# Substitutions in a minibinder against a PilZ domain-containing protein

The target was a PilZ domain-containing protein from unclassified Acidobacteriota.

Target sequence: MDDERRSDRRVGVNLSTRWRGVTGSHEGRIEDLSVNGCFVNTKGAADVGEIISLLIKRPSGQWLPLRGKVVSTQQLVGFSLSFSILDEKEQQSLRELVEIHA

Starting binder sequence: MSEEEKEEIRRIIENNREALEKLSPIDIGLFEEAIEEGDIEEVERIAEEHVPADDFAGEMFLAELENFIEEVRERNQ

Modelled complex:
Amino acid sequence: MDDERRSDRRVGVNLSTRWRGVTGSHEGRIEDLSVNGCFVNTKGAADVGEIISLLIKRPSGQWLPLRGKVVSTQQLVGFSLSFSILDEKEQQSLRELVEIHA
Amino acid sequence: MSEEEKEEIRRIIENNREALEKLSPIDIGLFEEAIEEGDIEEVERIAEEHVPADDFAGEMFLAELENFIEEVRERNQ
């Protein structure tokens, strides 16, 4: 019954990403994904609360541009991002990406 | 392009002003004129030619714009 399993399903993925934070642009892998956020495995450093610009490479090869805020970090591994989703198109793109990997 | 589609491109531009900072005023004017005329091919051509793809802001803008243009083309075929 806990809210950790709300309607927003998280799926395991392995998608290429490029991202930009305060320290500059970095590369990484998206290792899990939902319509509300993702985990970024990366060598780049980011701090909780930092605003991130993110490009996720879809299986088609097309880039999906998103923005979000770092909500937690895992030392030497990466960070979790909560998306700032502003419109229905971005939400639909995320739903489709999640569904493909479900 | 419908007026709603033109307004969406204008919104994409507003959300990506950083990507356009390196364009000349002439290039910006031609870009905006192409949008107003609804000339989707010219919008795409100008963006691809003048927006720097080796800059992260440029990459973000081009990705968002191309994704939208592709949607418009699929809808109108």

All structures and binding effects described here were computed, not measured.

## Variant 1

The starting binder received two substitutions, E to W at position 18 and F to M at position 56. In its first helix, E18 had formed a salt bridge with target R20. In its fourth, F56 had lain against the target's strand residues R18, W19, R20, S53 and L55.

With these changes, the binder was predicted to bind far less strongly. No reliable bound arrangement emerged, and the loss could not be assigned to either substitution. The starting design remained the current lead.

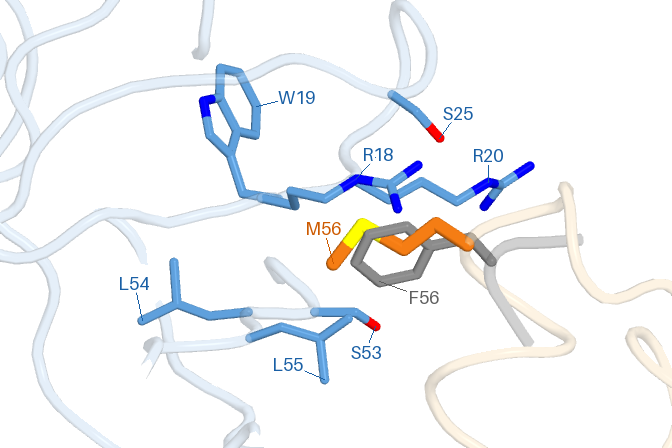
F to M at position 56 beside target R18, W19, R20, S53 and L55, with the old side chain gray, the new one orange and target residues blue. In every panel, a dashed line is a polar contact in that particular model; only those that persist from model to model count as bonds in the text.

## Variant 2

The substitution was E to R at position 64, in the fourth helix, where the glutamate had only grazed target P65.

Its computed effect on binding was unfavorable, and it was dropped. The complex could not be modelled with confidence, and so faint an original contact did not explain why.

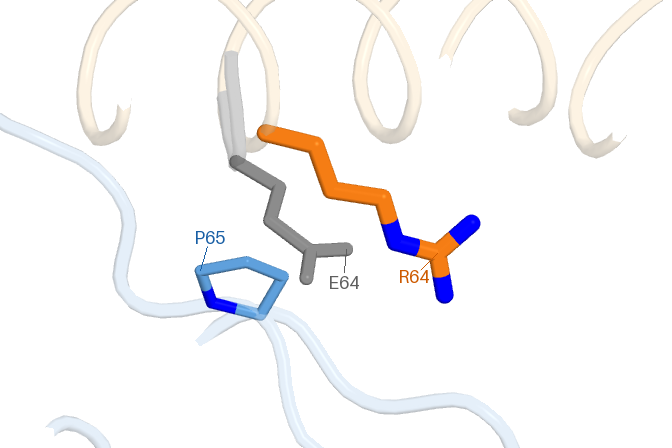
E to R at position 64, near target P65.

## Variant 3

F to Y at position 56 added a hydroxyl to the ring that rested on target R18, W19, R20, S53 and L55.

Predicted binding worsened greatly, no dependable pose was found, and F56 was retained. The site may have lacked room for the hydroxyl, or a hydrogen-bond partner to offset its burial.

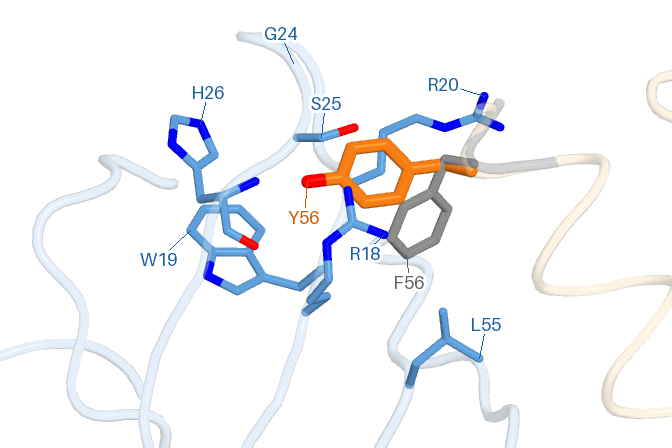
F to Y at position 56, overlaid on the earlier design's pose, near target R18, W19, R20, G24, S25, H26 and L55.

## Variant 4

This variant combined N to G at position 16 with A to V at position 57. Binder N16 had brushed target R67, and A57 had brushed target R20.

So edited, the binder was expected to bind much less strongly, and the pair was set aside. Its placement on the target was uncertain. Glycine and the beta-branched valine both suit helices poorly, so either could have unsettled the first or fourth helix.

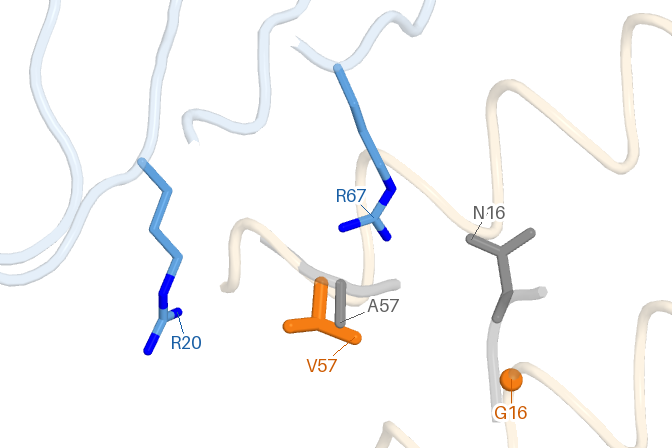
A to V at position 57 and N to G at position 16, with target R20 and R67.

## Variant 5

F to L at position 56 was paired with E to P at position 70. Binder F56 had covered the target patch around W19 and L55, while E70 had hydrogen-bonded to target Q62.

The modelled effect on binding was strongly unfavorable, with no trustworthy pose, and neither substitution was kept. Leucine lacks the flat aromatic face and proline disrupts helices, so either might have been responsible.

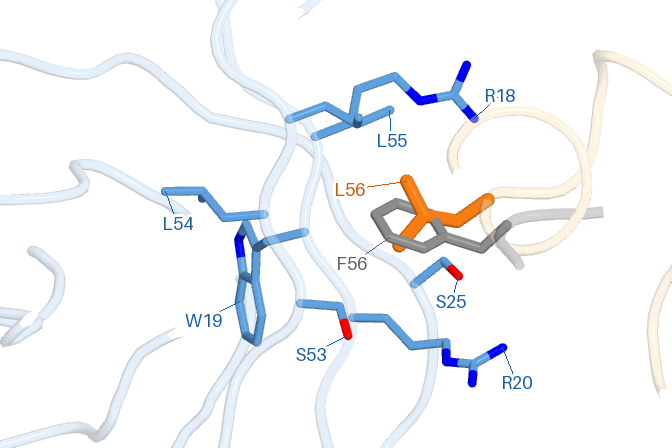
F to L at position 56, with target R18, W19, R20, S53 and L55.

## Variant 6

The substitutions were E to V at position 18 and F to A at position 68. Binder E18 had paired with target R20, and F68 had made marginal contact with target K89.

Computed binding deteriorated sharply, and the starting design stayed ahead. No bound geometry could be trusted. Losing the salt bridge may have mattered, as may losing a large side chain that possibly supported the binder's fold.

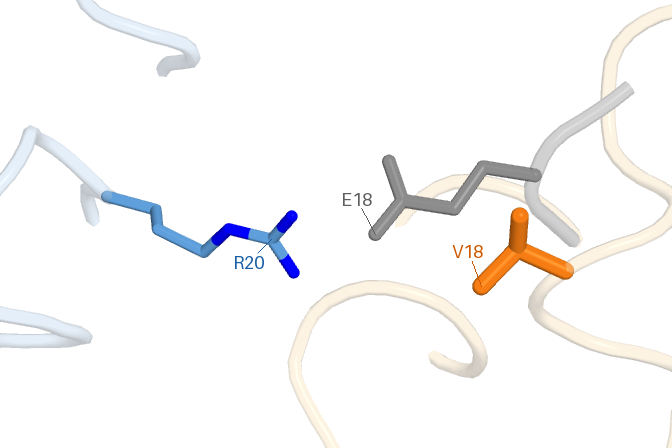
E to V at position 18, near target R20.

## Variant 7

M to H at position 60 replaced a fourth-helix residue that had packed against target S53, L55, P65 and R67.

This binder was predicted to bind less strongly and was not pursued. It yielded no convincing complex. The polar imidazole was probably a poorer partner than methionine for the nonpolar surfaces of target L55 and P65.

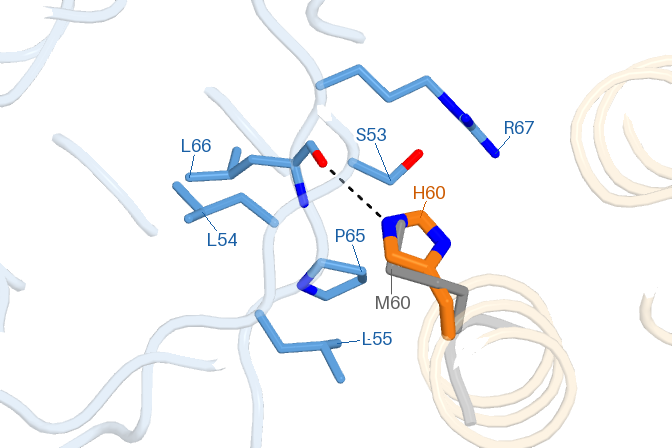
M to H at position 60, with target S53, L55, P65 and R67.

## Variant 8

The substitution was E to L at position 59, in the fourth helix, where the glutamate had formed a salt bridge with target R18.

Its predicted effect on binding was favorable, and this variant became the current lead. Binder L59 packed against target L55 and W63, and burying those hydrophobic surfaces likely outweighed the lost ion pair. Binder E64 also gained packing on target P65 and a salt bridge with target R67, while E71 lost its bridge to target K89.

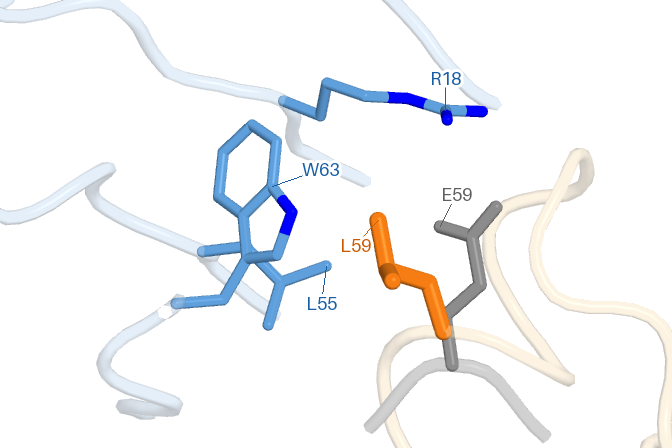
E to L at position 59, with target R18, L55 and W63.

## Variant 9

On the L59 lead, E to P at position 64 replaced the residue that touched target P65 and paired with target R67.

Modelled binding worsened, so the lead was unchanged. The proline still met target P65, but the salt bridge disappeared, along with binder M60's contact with target R67. Binder D54 gained a backbone hydrogen bond to target R18, and E71 regained its bridge to target K89. These gains apparently could not offset the losses and the likely distortion of the helix.

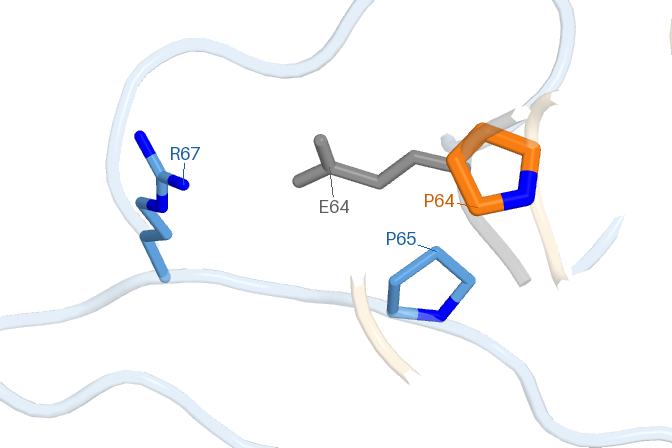
E to P at position 64, with target P65 and R67.

## Variant 10

D to E at position 54 lengthened a binder loop residue that had only skimmed target R18.

The edited binder was expected to bind about as strongly, and the substitution was not adopted. E54 made a backbone hydrogen bond to target R18, which probably counted for little at the exposed rim of the interface.

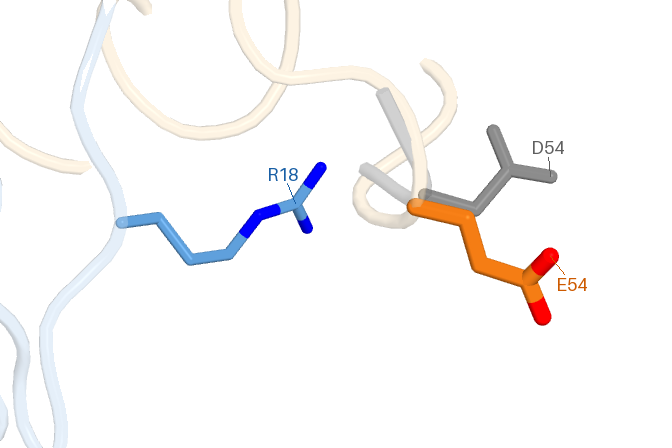
D to E at position 54, near target R18.

## Variant 11

A to F at position 57 put a large ring where the alanine had lightly touched target R20.

The computed effect on binding was unfavorable, and A57 stayed. The ring packed on target R20, but binder E18 lost its salt bridge to that arginine. Binder M60 and E64 also lost their contacts with target R67. The added bulk seemed to displace more useful interactions than it supplied.

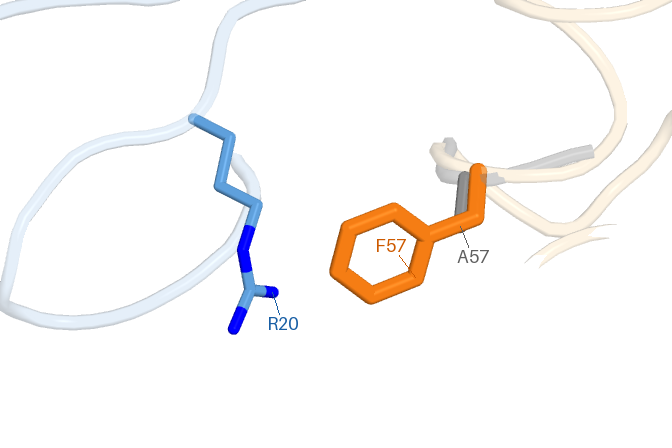
A to F at position 57, beside target R20.

## Variant 12

M to H at position 60 was made again, now on the L59 lead, where the methionine lay against target L55, P65 and R67.

Predicted binding declined, and the lead stood. The histidine kept contact with target L55 and P65 and hydrogen-bonded to the backbone of target L66, but no longer packed on target R67. Binder E64 lost its bridge to that arginine and sat near the like-charged target E90. The new hydrogen bond apparently did not repay the poorer nonpolar packing.

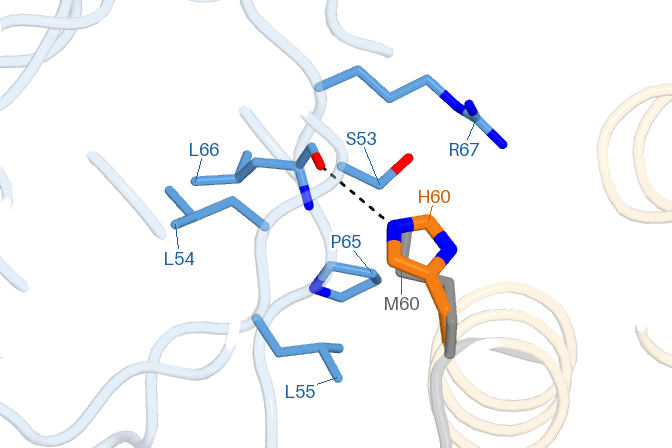
M to H at position 60, with target S53, L55, P65, L66 and R67.

## Variant 13

M to F at position 60 changed the same methionine, which contacted target L55, P65 and R67.

With this substitution, the binder was predicted to bind more strongly, and it became the current lead, carrying L59 and F60. The phenylalanine kept those contacts and also reached target S53 and L66. A broad nonpolar ring likely filled the site better than flexible methionine or the smaller, polar histidine.

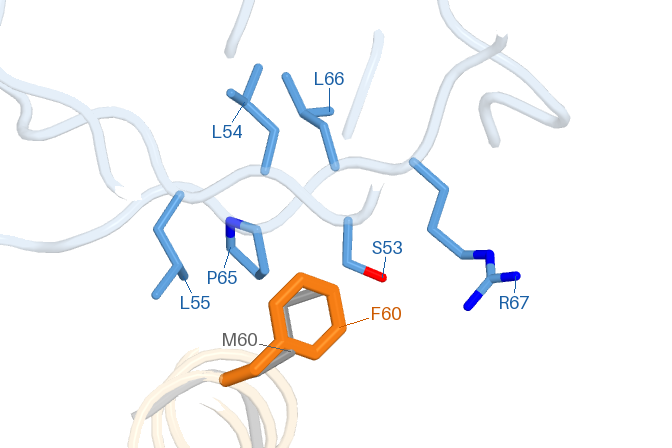
M to F at position 60, with target S53, L55, P65, L66 and R67.

## Variant 14

This variant joined E to W at position 64 with N to Q at position 67. Binder E64 had rested on target P65, and N67 had hydrogen-bonded to target R58 and the backbone of target W63.

The modelled effect on binding was unfavorable, and both substitutions were discarded. The tryptophan found no partner beyond target P65, while the glutamine only grazed target R58, L64, P65 and K89. Losing the hydrogen bonds without gaining firm packing was a plausible cause, though neither substitution was tested alone.

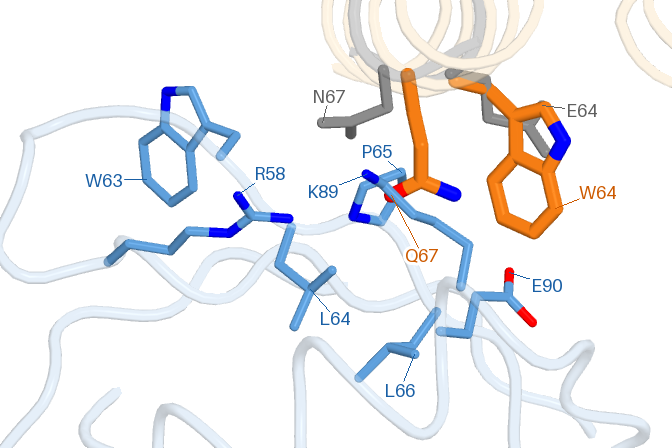
N to Q at position 67 and E to W at position 64, with target R58, W63, L64, P65 and K89.

## Variant 15

D to T at position 55 accompanied F to M at position 56. The binder's loop residue D55 had scarcely met target R18, whereas F56 had packed on target R18, W19, R20, S53 and L55.

Computed binding fell steeply, no credible pose remained, and the lead was retained. The result fitted the other replacements of F56, although the threonine could also have contributed.

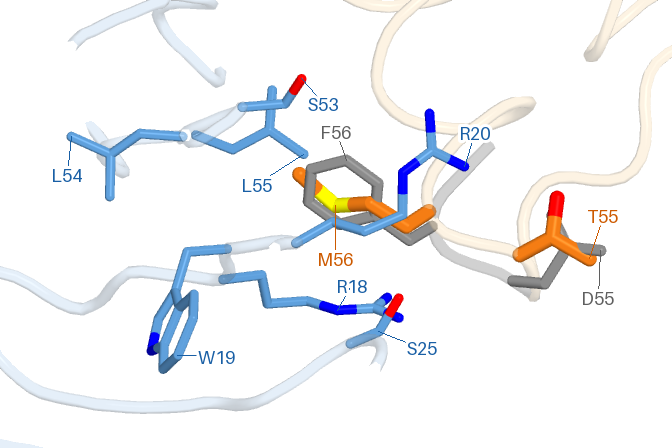
F to M at position 56 and D to T at position 55, with target R18, W19, R20, S53 and L55.

## Variant 16

D to Q at position 54 removed the charge from the loop residue at the edge of target R18.

This binder was expected to bind about as strongly as the current lead, which stayed in place. The glutamine had no lasting contact with the target, again suggesting that this side chain contributed little.

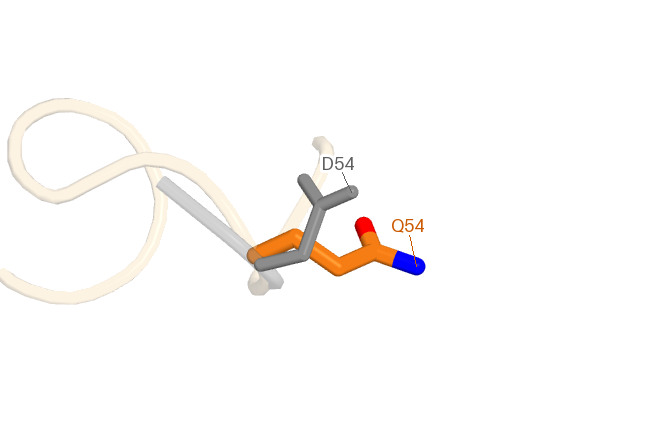
D to Q at position 54, with no target residue close enough to be drawn.

## Variant 17

E to R at position 64 was combined with N to L at position 67. Binder E64 had packed on target P65, and N67 had made hydrogen bonds to target R58 and the backbone of target W63.

The predicted effect on binding was favorable, and both substitutions were carried forward. Binder R64 kept the contact with target P65 and formed a salt bridge with D87 in a target loop. Binder L67 packed against target L64, P65 and K89, plausibly making up for the hydrogen bonds as glutamine had not. Because R64 alone had fared worse in the starting design, any benefit from it probably depended on L67 or on the earlier L59 and F60.

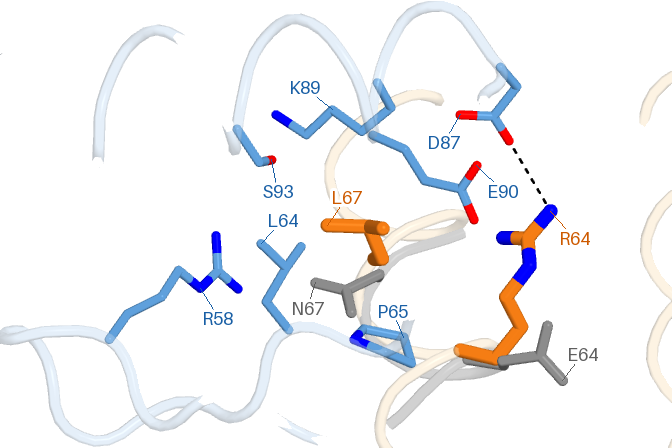
N to L at position 67 and E to R at position 64, with target R58, L64, P65, D87 and K89.

## The final design

The best design overall was variant 17, carrying L59, F60, R64 and L67. It was predicted to bind far better than the starting binder, and its interface was modelled with confidence.

Final binder sequence: MSEEEKEEIRRIIENNREALEKLSPIDIGLFEEAIEEGDIEEVERIAEEHVPADDFAGLFFLARLELFIEEVRERNQ

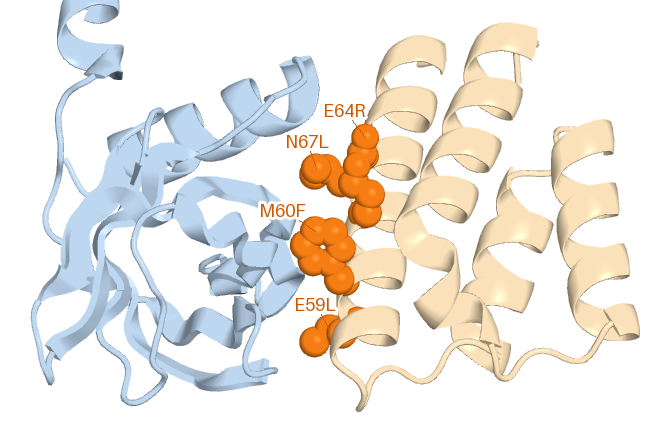
The whole final complex, with the target pale blue, the binder pale orange and the side chains that differ from the start as orange spheres.

## What the predictions favored against this target

The predictions favored a hydrophobic stripe along the binder's fourth helix, laid across the target's strands. Position 56 called for phenylalanine against target R18, W19, R20, S53 and L55; every variant replacing it fared far worse, even with tyrosine alone. Leucine suited position 59, against target R18, L55 and W63, and phenylalanine suited position 60, between target L55, P65 and R67. Binder A63 sat on target W63 and P65, and L67 extended the stripe to target L64 and K89.

Complementary polar residues bordered this stripe: binder E18 paired with target R20, E70 with target Q62 and E74 with target K89, which E71 also touched. Binder R64 paired with target D87, but was favored only alongside the hydrophobic substitutions. Loop position 54 tolerated aspartate, glutamate or glutamine.

The predictions argued against histidine at position 60, a bulky ring at 57 and proline within the binding helix. An added contact was not enough when it displaced better ones, whereas trading a salt bridge for well-placed nonpolar packing paid off at position 59.